Engineer: The target is triosephosphate isomerase from Gammaproteobacteria, and the starting design is a 63-residue minibinder. How does it sit?

Target: MRGQYIIGNWKMNGCKTSVTSLLNALRDVEKKEQSNVTMVVCPPYIFLDKTQKMLEKSPLQWGGQNMAAEPEGPYTGEISGLMLYEFGCRYVLLGHSERRQHYAETNDQIAKKFNLAVNSGLTPILCVGETLAERQANQTQVVLQTQLEKIIAHASPLLPQAIIAYEPVWAIGTGVSAEPEQAQEIHQFLRDQIRMVDSDLAQILPILYGGSVKISNANALFQMPDIDGGLIGGASLDASEFLSIYEIMTSIERHNS

Starting binder: MSRRRKSRRERRIERLEELLENFEEYVENFIRLGGDHTPRDYEDFERRTEIFLRYFVKIARED

Analyst: It rests on two helices. The first runs along target N115, V118 and N119, while the second reaches from target R90 past G121 to P160 and D198. Every structure and outcome here is computed, so effects on binding are plausible guesses rather than measurements.

Engineer: Take binder substitutions E18H, N22F and F30I. N22 hydrogen-bonds to target N115, while E18 and F30 graze target H154 and Y85. Does this variant strengthen or weaken the complex?

Analyst: It is predicted to weaken it. I30 packs on target Y85, but H18 has no steady partner, and F22 packs without hydrogen bonding. Losing those bonds may contribute.

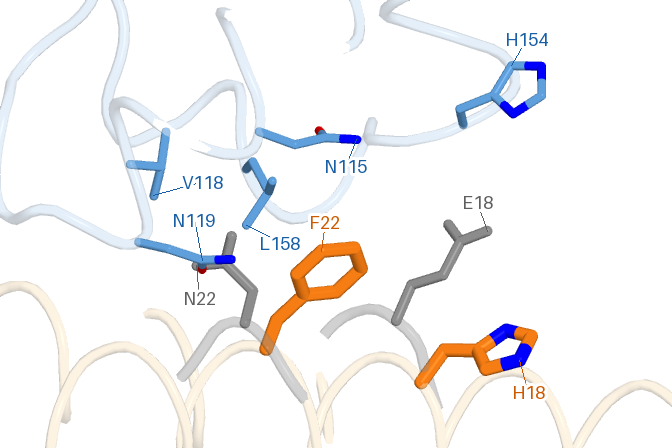
N22F and E18H near target N115, N119 and H154, with old side chains gray, new ones orange and target residues blue. In every panel, a dashed line is a polar contact in that particular model; the text goes by what most predictions agree on, which may be fewer bonds.

Engineer: R40 brushes target Q61, and R48 hydrogen-bonds to the target backbone at G121 and L122. Is R40L with R48A a gain-of-binding variant?

Analyst: No, predicted binding falls sharply, and the binder cannot be placed reliably. Neither new side chain can donate hydrogen bonds, a plausible cause.

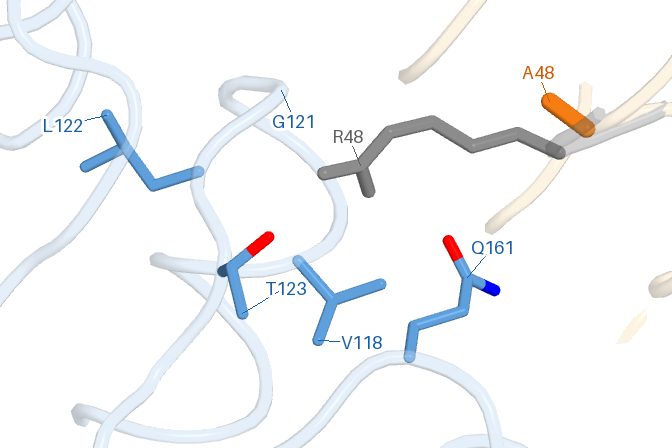
R48A, overlaid on the earlier pose, near target G121, L122 and Q161.

Engineer: I51 packs against target P160 and Q161. Is I51K a better binder than the incumbent, our best design so far?

Analyst: No, it is predicted to be poorer, with an uncertain pose. A charge probably suits the nonpolar proline ring badly.

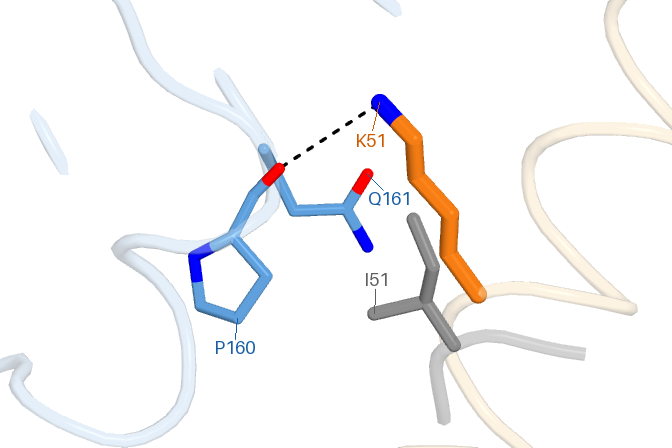
I51K near target P160 and Q161.

Engineer: Would N22R, N29Q and D44N bind better or worse? N22 bonds to target N115, N29 to the target's N119 backbone, and D44 skims target G121.

Analyst: Much worse, by prediction, with no dependable pose. Longer side chains at 22 and 29 may overshoot their partners, but no substitution is isolated.

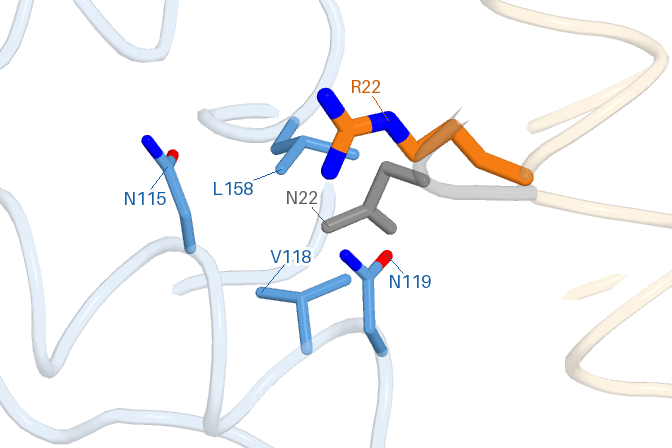
N22R near target N115, V118, N119 and L158.

Engineer: Y26 lies against target N119 and G121. What does Y26F do to the complex?

Analyst: Its predicted strength is about the same. Phenylalanine keeps that packing, so the hydroxyl seems dispensable. The incumbent stays.

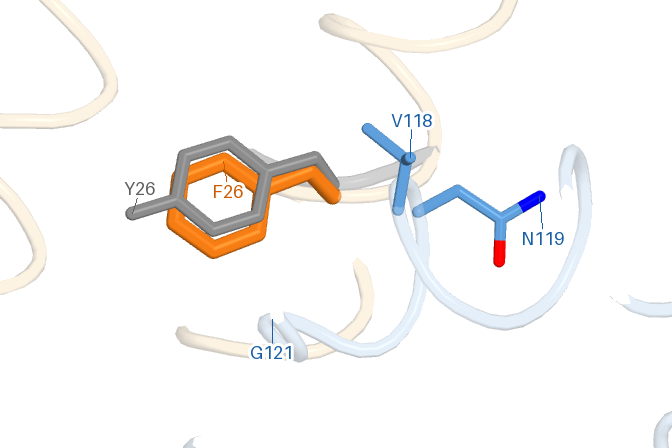
Y26F near target N119 and G121.

Engineer: Does combining N29G, R40L and D44T gain binding? N29 touches target L82 and N119, while R40 and D44 sit lightly by target Q61 and G121.

Analyst: No, the predicted loss is large, and the placement is unreliable. Glycine removes the amide and may loosen the helix, though the other substitutions could matter too.

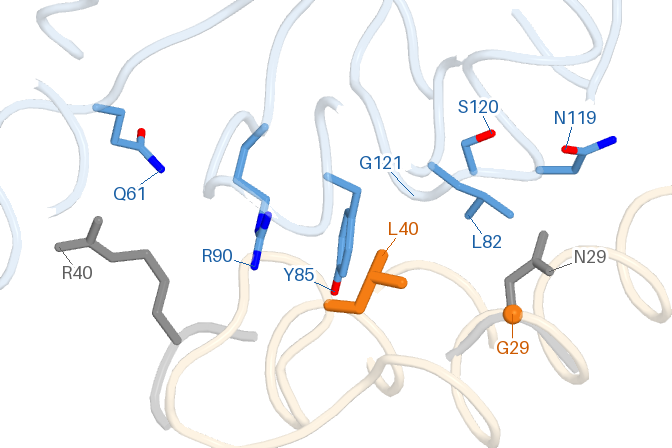
R40L and N29G, overlaid on the earlier pose, near target Q61, L82 and N119.

Engineer: Does N22T with R48K beat the incumbent? N22 bonds to target N115, and R48 to target G121, L122 and Q161.

Analyst: No, it is modelled as poorer. T22 keeps its packing but loses the bonds to target N115, and K48 retains target G121 and Q161 but not L122. Either loss could be responsible.

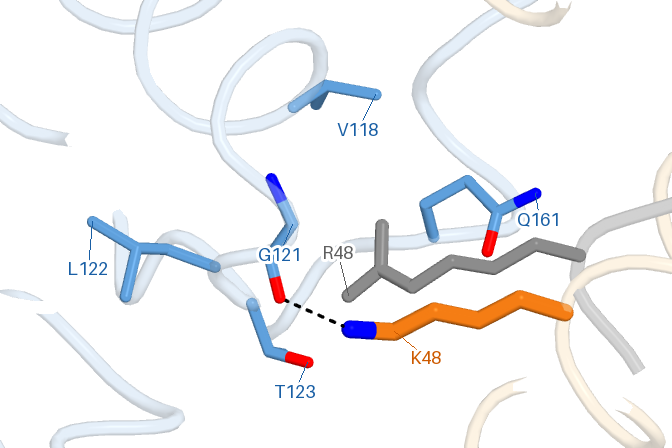
R48K near target G121, L122 and Q161.

Engineer: H37, in the binder's loop, packs on and hydrogen-bonds to target Y85. Should I expect better or worse binding from H37E?

Analyst: Worse, and the predicted pose is doubtful. A carboxylate may fit poorly beside that ring, but the contacts do not settle it.

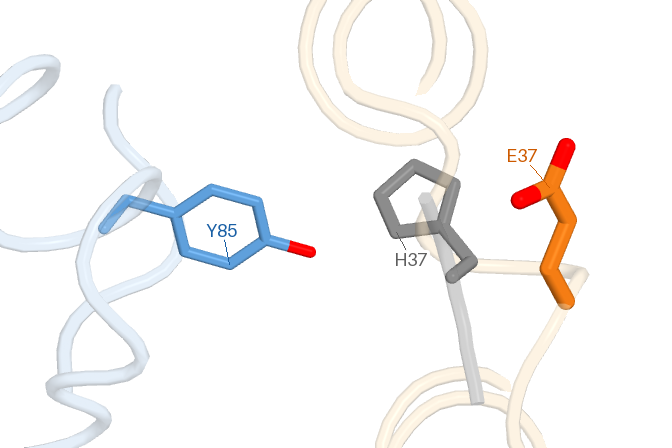
H37E near target Y85.

Engineer: Do D44N, R48K and Y55W strengthen or weaken the complex? D44 grazes target G121, R48 bonds to target G121, L122 and Q161, and Y55 touches target P160 and D198.

Analyst: They are predicted to strengthen it, and all enter the incumbent. N44 bonds to the target's G121 backbone, which aspartate is poorly equipped to do, and packs on target R90. K48 bonds to target L122 and Q161. W55 spreads across target P160, D198, D200, L201 and I204. That broader packing may help, though the credit cannot be divided.

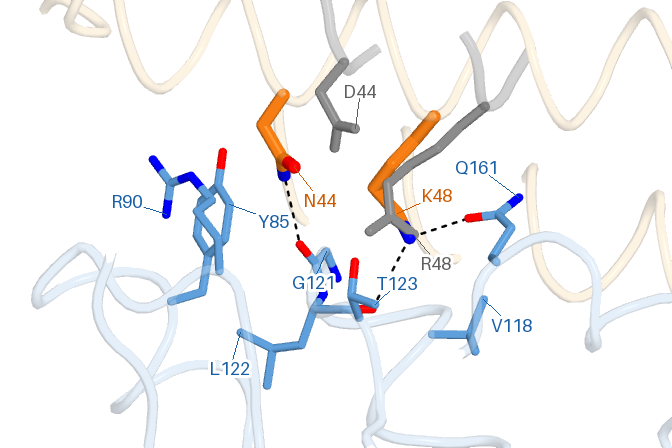
R48K and D44N near target R90, G121, L122 and Q161.

Engineer: E25 and Y26 both rest on target N119, and Y26 also on G121. Is E25R with Y26F a gain-of-binding variant?

Analyst: Yes, it gains predicted binding, and both carry forward. Their contacts are unchanged and do not explain it. Y26F alone was neutral, which points toward E25R, although the background differed.

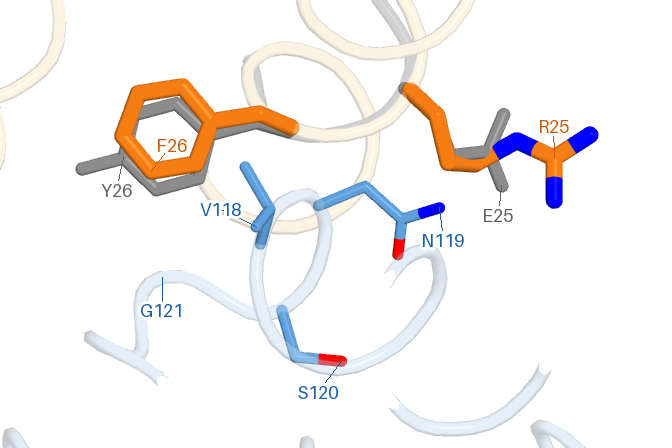
Y26F and E25R near target N119 and G121.

Engineer: P39 has no steady target contact. Is P39E a better binder?

Analyst: No, they are predicted to be on par, so proline stays. Glutamate finds no partner either, which probably explains it.

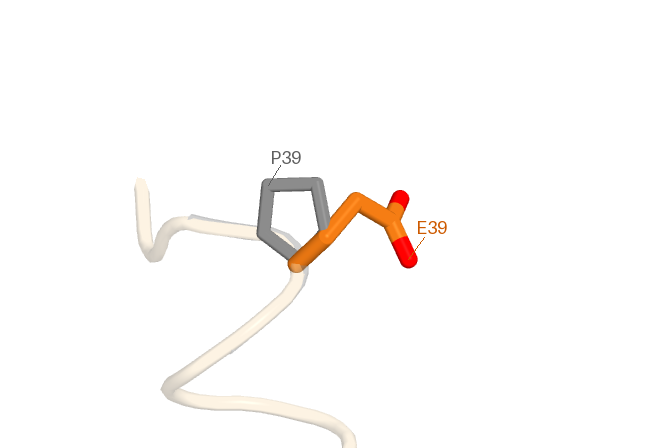
P39E, with no target residue close enough to draw.

Engineer: N22 now bonds to target N115 and N119, and R40 bonds to target S58 and Q61 and packs on W62. Is N22L with R40K better or worse?

Analyst: Far worse in the prediction. L22 touches only target L158. K40 bonds to the target backbone at E56 and S58 but leaves Q61 and W62. Both positions give up hydrogen-bond partners, which may explain the drop.

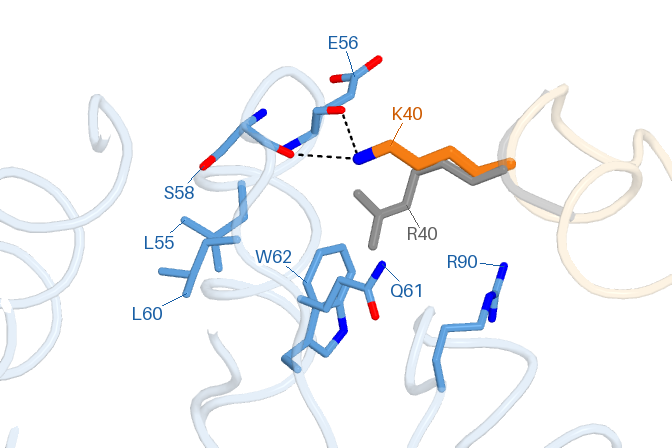
R40K near target E56, S58, Q61 and W62.

Engineer: E18 now packs on target P157. How does E18V affect the complex?

Analyst: It is predicted to strengthen it, and becomes the incumbent. Valine covers target P157 and L158, a nonpolar patch that likely suits it better than a charged side chain.

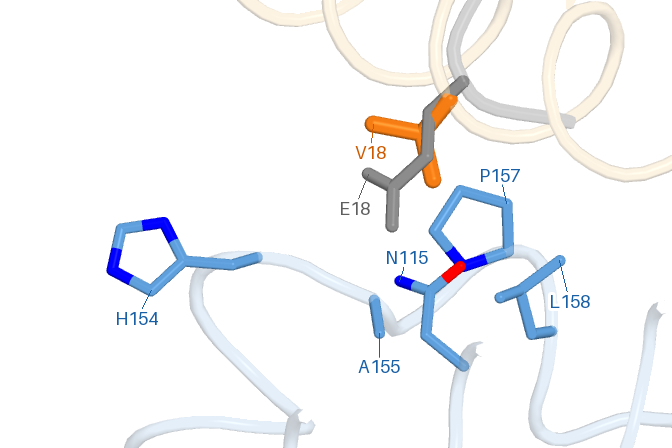
E18V near target P157 and L158.

Engineer: Does N22I with N29L and R40Y gain binding? N22 bonds to target N115 and N119, N29 to target N119, and R40 to target Q61 and G88.

Analyst: No, it loses heavily in the model. I22 still packs, L29 shifts to target Y85 and S120, and Y40 rests on target Q61. All three lose their hydrogen bonds, which packing apparently cannot replace.

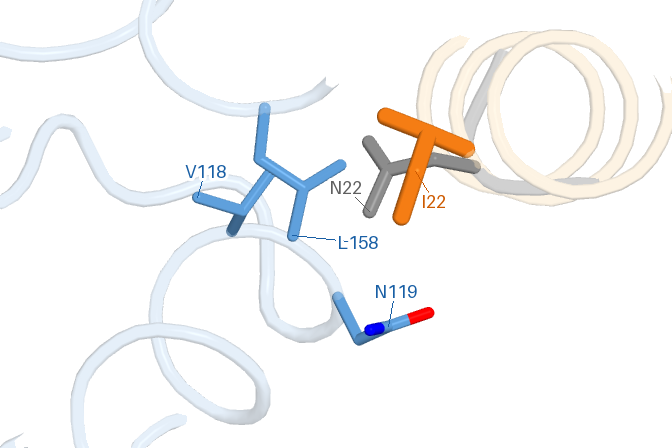
N22I near target V118, N119 and L158, with the old binder overlaid on the new pose.

Engineer: L19 packs on target P157. Does L19I outdo the incumbent?

Analyst: No, predicted binding is comparable, so leucine stays. Isoleucine makes the same contact, suggesting either shape serves. Binder N22 loses its bonds to target N115 here, so those alone may not be decisive.

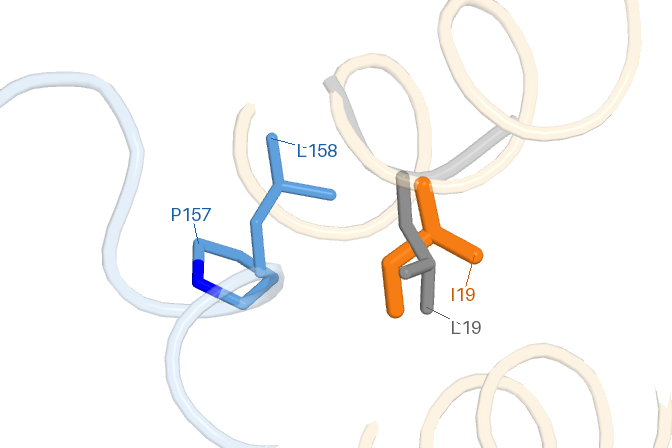
L19I near target P157 and L158.

Engineer: Which design is best overall?

Analyst: The one carrying E18V, E25R, Y26F, D44N, R48K and Y55W. It is predicted to bind far better than the start, with a confidently modelled interface.

Final binder: MSRRRKSRRERRIERLEVLLENFERFVENFIRLGGDHTPRDYENFERKTEIFLRWFVKIARED

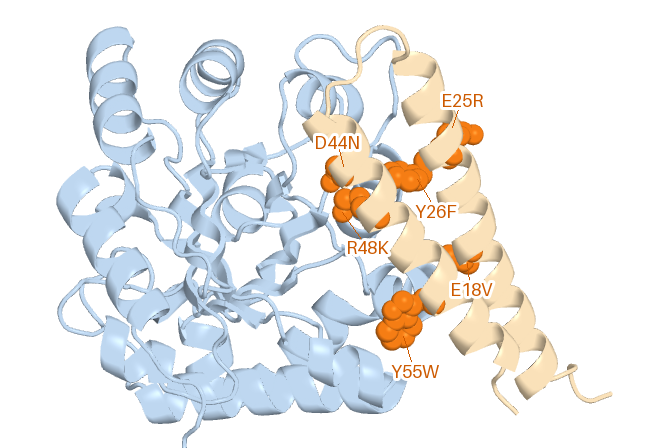
The whole final complex, with the target pale blue, the binder pale orange and substituted side chains as orange spheres.

Engineer: What does this target want from a binder?

Analyst: The predictions favor nonpolar side chains at binder 18, 19 and 51, against target P157, L158 and P160, and an aromatic ring at binder 26. The best design also has tryptophan at 55, arginine at 25, and hydrogen-bond donors at 44 and 48 facing the target's G121 to T123 stretch, though these arrived in combinations. Binder D41 and K58 form salt bridges with target R90 and the D198/D200 pair.

The predictions also favor keeping binder N22 and N29 against target N119, and R40 by target Q61. Every variant replacing any of them fared worse, always alongside other substitutions. Avoid trading those polar contacts for packing alone, and avoid lysine at binder 51 or glutamate at 37.